# Mutational analysis of a minibinder designed against an acyl-CoA thioester hydrolase

The target was an acyl-CoA thioester hydrolase from Sphingomonadales.

Target sequence: MLLHDRAAGTATGGAREGFAFATRFRVRYAEIDGQKVVFNSRYLEYADVAATEFWDWTGIGAALGPVWQQLEFHVRKAEVDYLRPFVWGDTVAAYVRIARLGGTSMTIAMDLAHGTTGDLHATVSLVMVNVHLPTGRPAAIPEPVRAFLEAV

Starting minibinder: MTVRAINDATRRPGDRRITLVRRLGPNFGDPPDDDPDDRLEIVVDYAVPPGERNRDALRAAFAEGFDLADRYRAQR

The predicted pose of the binder on its target:
């Protein structure tokens, strides 16, 4: 838990083009390796935190209730580009957007930027597929959910 | 120049799988000399156990990526 972080992210006038949402947190000492940079595996944890805050920010759970809650999105692909390492003392500004909606899938894109300079340190891309659990097959994103996601 | 290390996994259609791609850019510990940017790309095709959640599956795929990178470096 990043105790220094502010409340959930919000749209800002200094946001990156194409992103309506960001959340911020500090690199903690326990997250760096013996070379004084953030462990590569920690970037997935940053992505996980950012995604959680993003879904809370969209309000999709409150708006759609069971229609959203019963969906089962499975990650099919995760891509992480490591461009510049975060170091102790850095603030991470994690920008999140829905990059693509398909019939059964969506792609979540994230920029992990330096919170002070705005320099891009890493990108994360997650392809998620809605599945019908009893069959394991991809399932169409229901229209109310699609309409909500398109408006985000 | 991109250098690739790929885990060769074959699985049947219908199995739940995650492809994890990690790309390490030149600023991730490579020397500052002016050679062309060599990026290490590590690709893992991870077979997800039944019922495993996204978070745990991603963590496991990432751990396999570490093992794969270690084997690649030992050969090169």
């Amino acid at each position: 838990m990043l105790l220094h972080d502010r409340a959930a992210g919000t749209a800002t006038g200094g946001a990156r083009e194409g992103f309506a949402f960001a959340t911020r947190f500090r690199v903690r000492y326990a997250e760096i390796d013996g070379q004084k940079v953030v462990f590569n595996s920690r970037y997935l944890e940053y992505a996980d935190v950012a995604a959680t805050e993003f879904w809370d920010w969209t309000g999709i759970g409150a708006a759609l209730g069971p229609v959203w809650q019963q969906l089962e999105f499975h990650v099919r692909k995760a891509e992480v580009d490591y461009l510049r390492p975060f170091v102790w003392g850095d603030t991470v500004a994690a920008y999140v957007r829905i990059a693509r909606l398909g019939g059964t899938s969506m792609t979540i894109a994230m920029d992990l930027a330096h919170g002070t300079t705005g320099d891009l340190h890493a990108t994360v891309s997650l392809v998620m597929v809605n599945v019908h659990l009893p069959t394991g097959r991809p399932a169409a994103i229901p229209e109310p959910v699609r309409a909500f996601l398109e408006a985000v | 120049m991109t250098v690739r290390a790929i885990n060769d996994a074959t699985r049947r259609p219908g199995d739940r799988r995650i492809t994890l791609v990690r790309r390490l850019g030149p600023n991730f510990g490579d020397p500052p000399d002016d050679d062309p940017d060599d990026r290490l790309e590590i690709v893992v095709d991870y077979a997800v156990p039944p019922g495993e959640r996204n978070r745990d599956a991603l963590r496991a795929a990432f751990a396999e990526g570490f093992d794969l990178a270690d084997r690649y470096r030992a050969q090169r």

All structures and outcomes described here were computational predictions, not laboratory measurements.

## Round 1

Arg17→Gln/Leu20→Gln, both in the binder's second strand, made the modelled interaction much weaker. Arg17 had only grazed target Val75 and Arg76, whereas Leu20 had packed against target Ala78. The variant had no reliable pose. A polar amide may have suited that nonpolar contact poorly, although the mutations were not separated.

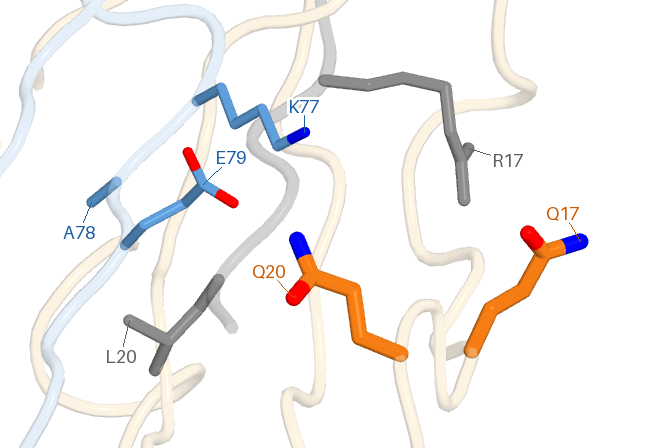
Arg17→Gln/Leu20→Gln overlaid on the reference pose near target Lys77, Ala78 and Glu79, with old side chains gray, new ones orange and target residues blue. These views use one predicted model apiece and draw its polar contacts as dashes; some don't hold up in repeat predictions, and the text doesn't count them.

## Round 2

Asp15→Gln/Phe62→His was predicted to diminish binding sharply. Loop residue Asp15 had made no stable contact, but Phe62, in the binder's first helix, had rested on target Asn40, Ser41 and Leu44. No convincing placement emerged, possibly because histidine was too polar for this patch.

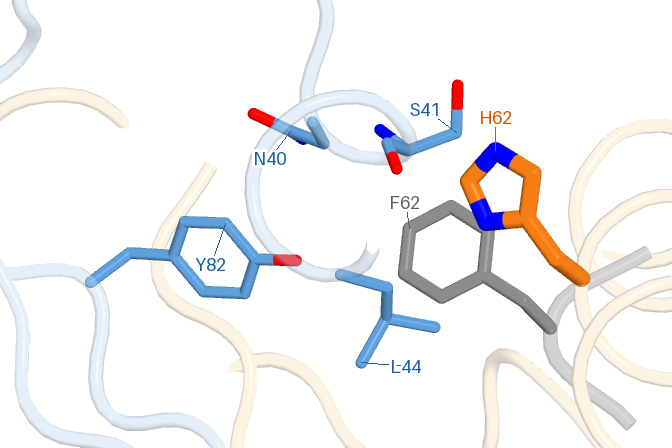
Phe62→His overlaid on the reference pose beside target Asn40, Ser41 and Leu44.

## Round 3

With Arg22→Val/Leu24→Glu/Leu58→Phe, the modelled interaction became weaker. In the binder's strand, Val22 preserved the packing on target Tyr82, while Glu24 traded its own for a hydrogen bond to target Asn40. In the helix, Phe58 reached beyond target Val75 to Leu44, Ala78 and Leu126, and binder Phe66 gained contact with target Asn40. These additions may not have repaid the loss of Leu24's hydrophobic packing.

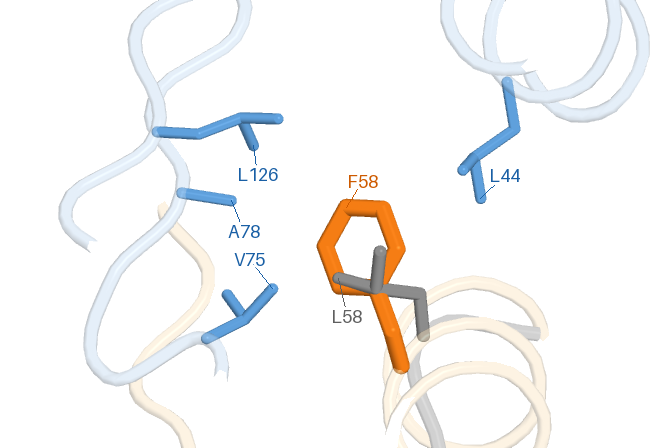
Leu58→Phe among target Leu44, Val75, Ala78 and Leu126.

## Round 4

Ile18→Glu/Arg55→Tyr/Leu58→Trp greatly weakened the modelled interaction. Binder Ile18 and Leu58 had packed on target Val75 from strand and helix respectively, and helical Arg55 had formed a salt bridge with target Asp48. The variant could not be docked with confidence. Charge beside a hydrophobic residue, the missing salt bridge or tryptophan's bulk could each have contributed.

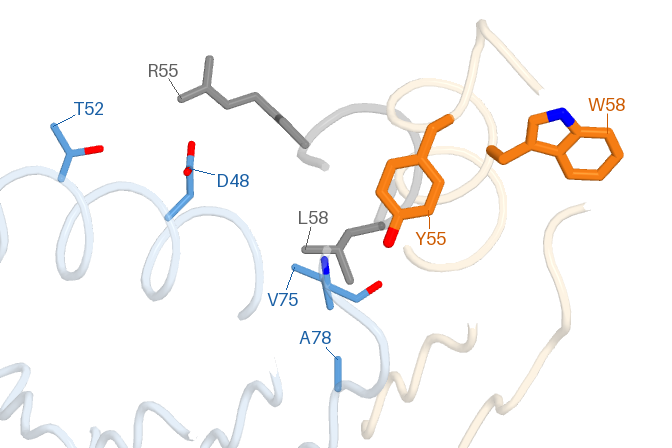
Arg55→Tyr/Leu58→Trp overlaid on the reference pose near target Asp48, Thr52 and Val75.

## Round 5

For Asp15→Ser/Leu58→Ala, predicted binding fell steeply, and the binder's position became uncertain. Alanine was probably too short to replace Leu58 against target Val75. Binder Asp15 had no lasting contact to lose, but it had also changed in round 2, so a role in shaping its loop remained possible.

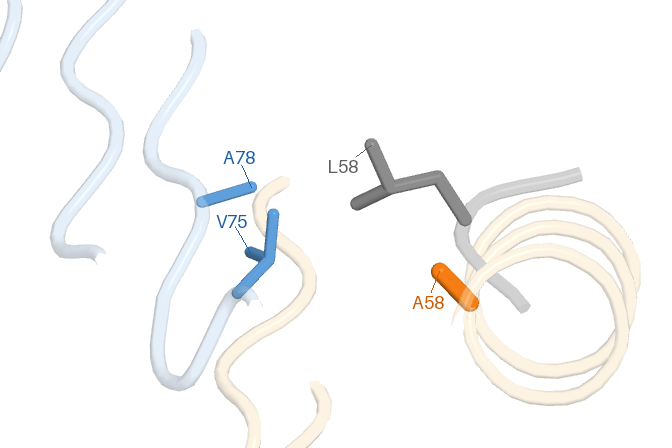
Leu58→Ala overlaid on the reference pose near target Val75 and Ala78.

## Round 6

Arg16→Tyr/Arg55→His left the modelled interaction far weaker. Binder loop residue Arg16 had packed against and hydrogen-bonded to target His74, while Arg55 had paired with target Asp48. No dependable pose remained. Histidine, being shorter and mostly neutral, seemed a poor substitute in that salt bridge, though Tyr16 may have shared responsibility.

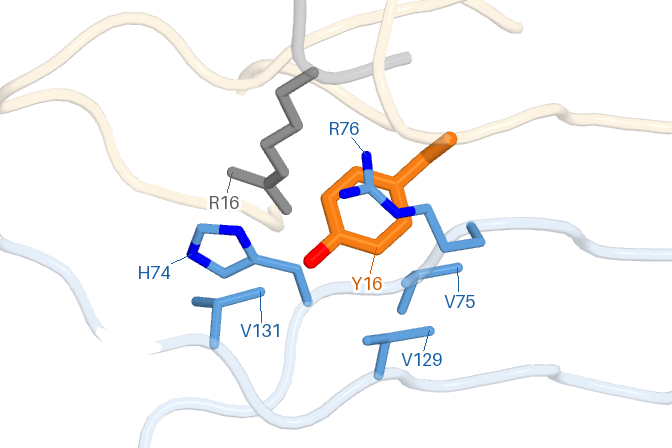
Arg16→Tyr overlaid on the reference pose near target His74, Val75 and Arg76.

## Round 7

A large drop in predicted binding followed Val21→Asn/Arg22→Glu. Binder Val21 had made backbone hydrogen bonds with target Ala78 and Val80, pairing the two proteins' strands, and had packed on target Glu79. Its neighbour Arg22 had leaned on target Tyr82. The variant lacked a credible pose; asparagine favors strands less than valine does and might have loosened the pairing.

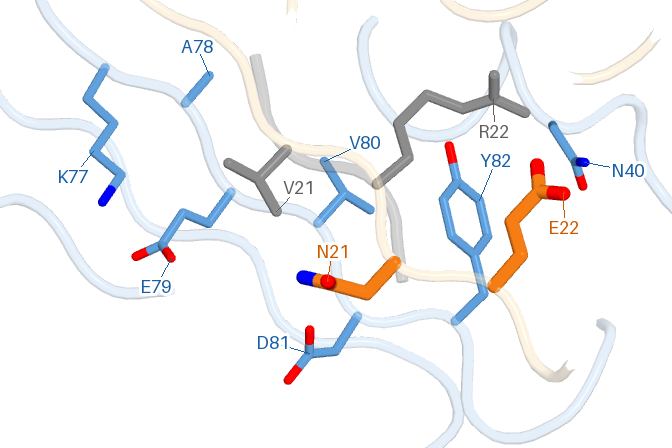
Val21→Asn/Arg22→Glu overlaid on the reference pose along target Ala78 to Tyr82.

## Round 8

Ile18→Tyr/Asn27→Trp/Asn54→Leu was predicted to diminish binding severely, and the starting design remained the reference. Binder Ile18 had packed on target Val75, and loop residue Asn27 had brushed target Leu83 and Pro85. Helical Asn54 had hydrogen-bonded to the backbone of target Phe73 and Val75, which a leucine side chain cannot do. With the variant's placement uncertain, this loss could not be distinguished from crowding by the new rings.

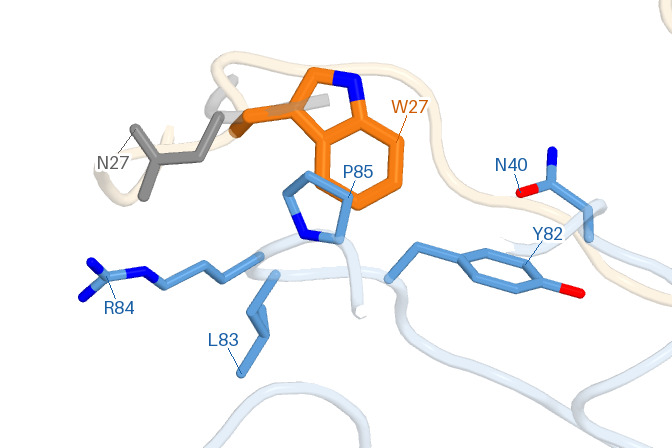
Asn27→Trp near target Leu83, Arg84 and Pro85.

## Round 9

Arg22→Glu alone was predicted to boost binding, and the variant became the reference. Glu22 kept the packing on target Tyr82 and added a hydrogen bond to it, plausibly because a carboxylate readily accepts one from a tyrosine hydroxyl. Binder Leu58 gained contact with target Leu44, while Phe62 lost target Asn40. The result pointed to Val21→Asn as the damaging mutation in round 7, at least alongside Glu22.

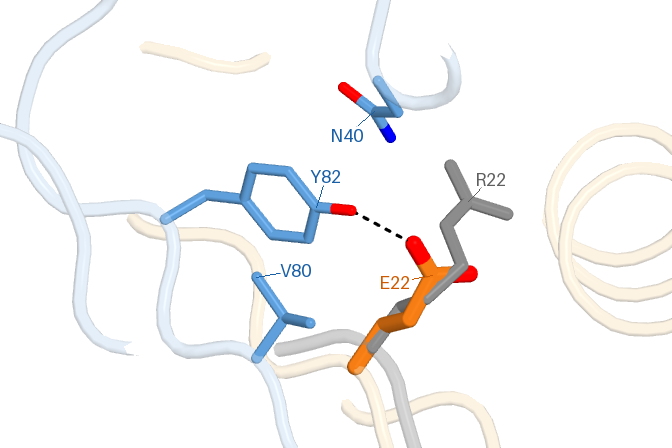
Arg22→Glu beside target Asn40, Val80 and Tyr82.

## Round 10

On introducing Phe28→Ile/Asn54→Leu, the modelled interaction grew much weaker. Phe28, in the loop after the binder's pairing strand, had nestled among target Tyr43, Tyr82, Leu83, Arg84 and Pro85. Isoleucine probably filled this site less well than a flat ring, and Leu54 again removed the amide that bonded to the target backbone. No trustworthy pose was found.

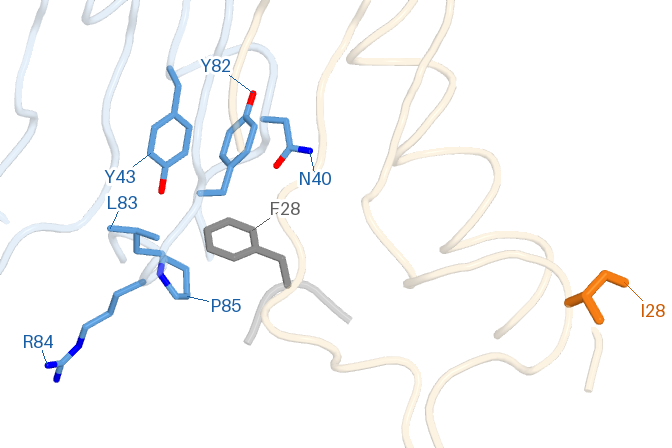
Phe28→Ile overlaid on the reference pose among target Tyr43, Tyr82 and Pro85.

## Round 11

Asn27→Gly/Arg53→Ser strengthened the modelled interaction, and both loop mutations were carried forward. Binder Asn27 had packed on target Pro85, which glycine only skimmed, and position 53 made no persistent contact in either form. Binder Phe66 settled against target Asn40 and Ser41, but Thr19 lost its packing on target Lys77, and Arg16 approached the like-charged target Arg76. These mixed changes did not clearly explain the gain.

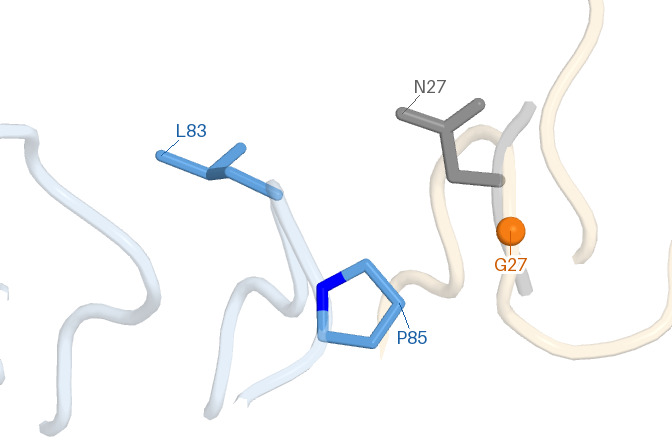
Asn27→Gly near target Leu83 and Pro85.

## Round 12

Thr19→Asp/Asn54→Lys markedly diminished predicted binding and left no well-defined pose. Binder Thr19 had joined the strand pairing through backbone hydrogen bonds with target Arg76 and Ala78, and aspartate is a poor strand former. Lysine, in turn, was perhaps too long to reproduce Asn54's bonds to the backbone of target Phe73 and Val75.

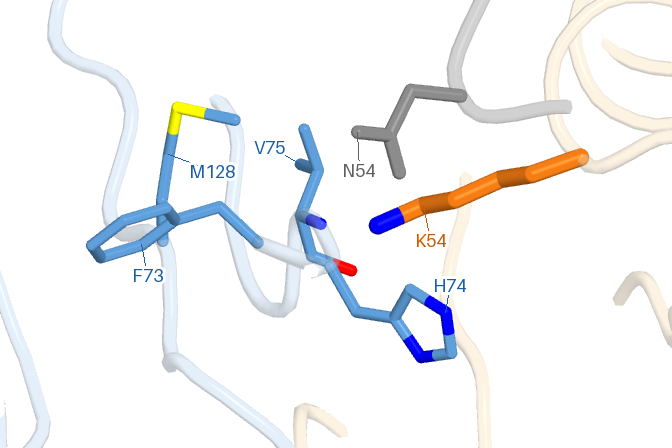
Asn54→Lys overlaid on the reference pose near target Phe73, His74 and Val75.

## Round 13

The modelled interaction became stronger with Ile6→Thr/Arg17→Val/Ala47→Val, which gave the new reference. Binder positions 6 and 47, in the first and third strands, made no sustained target contact before or after. Val17, like the arginine, lay only marginally against target Val75 and Arg76. Contacts therefore offered no explanation, although the β-branched replacements may have steadied the binder's sheet.

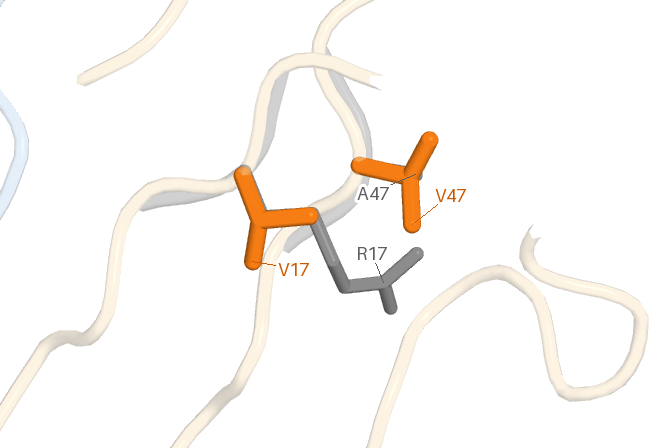
Arg17→Val/Ala47→Val, with no target residue near enough to be drawn.

## Round 14

Leu20→Asp/Leu24→Phe/Phe28→Tyr was predicted to reduce binding substantially. Binder Leu20 had covered target Ala78, Leu24 had packed on target Tyr82, and Phe28 had occupied the site around target Tyr43 and Pro85. The variant found no assured position. Burying a charge at position 20 was a likely cost, echoing the polar substitution in round 1, but the aromatic replacements were not tested separately.

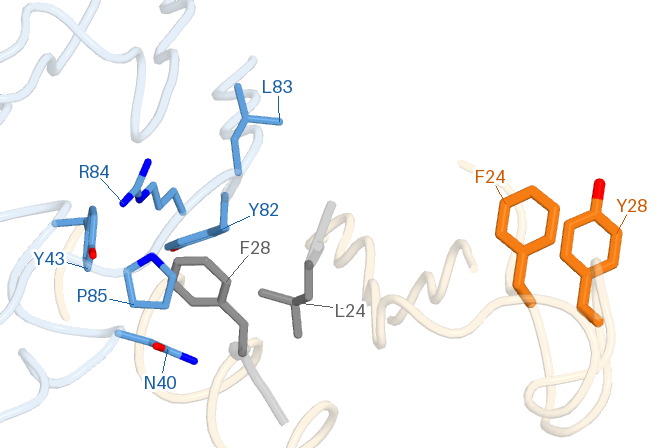
Leu24→Phe/Phe28→Tyr overlaid on the reference pose near target Tyr43, Tyr82 and Pro85.

## Round 15

Val17→Gly by itself made the modelled interaction far weaker. Beyond the loss of valine's faint contact with target Val75 and Arg76, the whole pose shifted. Binder Arg23 lost its salt bridge to target Asp81, and Phe66 gained contact with target Phe39. Since both arginine and valine had supported the pose, glycine's flexibility probably unsettled this end of the strand.

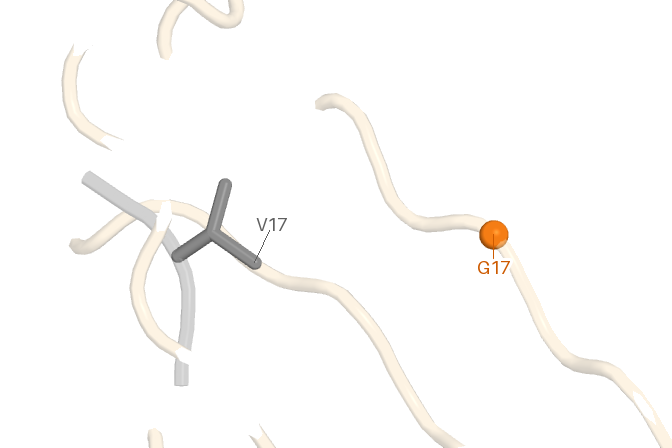
Val17→Gly, with the previous binder overlaid on the new pose and no target residue within drawing range.

## Round 16

Phe62→Ile left predicted binding essentially unchanged, and the reference was retained. Binder Phe62 had packed on target Leu44 and Val80, whereas isoleucine reached only Leu44; binder Phe66 also lost contact with target Ser41. A hydrophobic side chain thus appeared sufficient here without an aromatic ring.

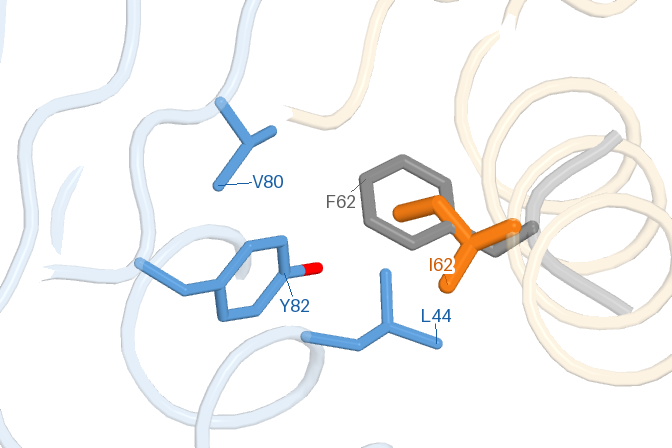
Phe62→Ile near target Leu44, Val80 and Tyr82.

## The final design and the target's preferences

The best design came from round 13 and carried Ile6→Thr/Arg17→Val/Arg22→Glu/Asn27→Gly/Ala47→Val/Arg53→Ser. Its interface was modelled with confidence, and its predicted binding was far stronger than that of the starting design.

Final minibinder: MTVRATNDATRRPGDRVITLVERLGPGFGDPPDDDPDDRLEIVVDYVVPPGESNRDALRAAFAEGFDLADRYRAQR

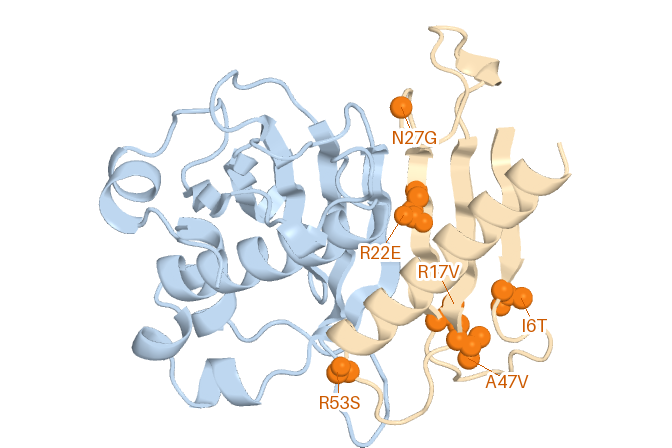
The final complex, with the target pale blue, the binder pale orange and side chains differing from the start shown as orange spheres.

The predictions favored a binder that paired its backbone with target Arg76 to Tyr82 through Thr19, Val21, Arg23 and Gly25, with strand-compatible residues at positions 17, 19 and 21. Nonpolar binder side chains covered the adjoining surface: Ile18 and Leu58 on target Val75, Leu20 on Ala78, Leu24 on Tyr82, and phenylalanine or isoleucine at position 62 on Leu44. Binder Phe28 filled the site between target Tyr43 and Pro85, and Phe66 lay on target Asn40 and Ser41.

The favored polar contacts joined binder Glu22 to target Tyr82, and binder Asn54 to the backbone of target Phe73 and Val75. Binder arginines met the target's acidic residues, with Arg23 at Glu79 and Asp81, Arg39 at Asp81, and Arg55 at Asp48.

The models argued against glycine at binder position 17 and, less directly, asparagine at 21. Variants that put polar residues at hydrophobic contacts, resized Leu58, or replaced Phe28, Asn54 or Arg55 also fared poorly, although those mutations were only tested in combination.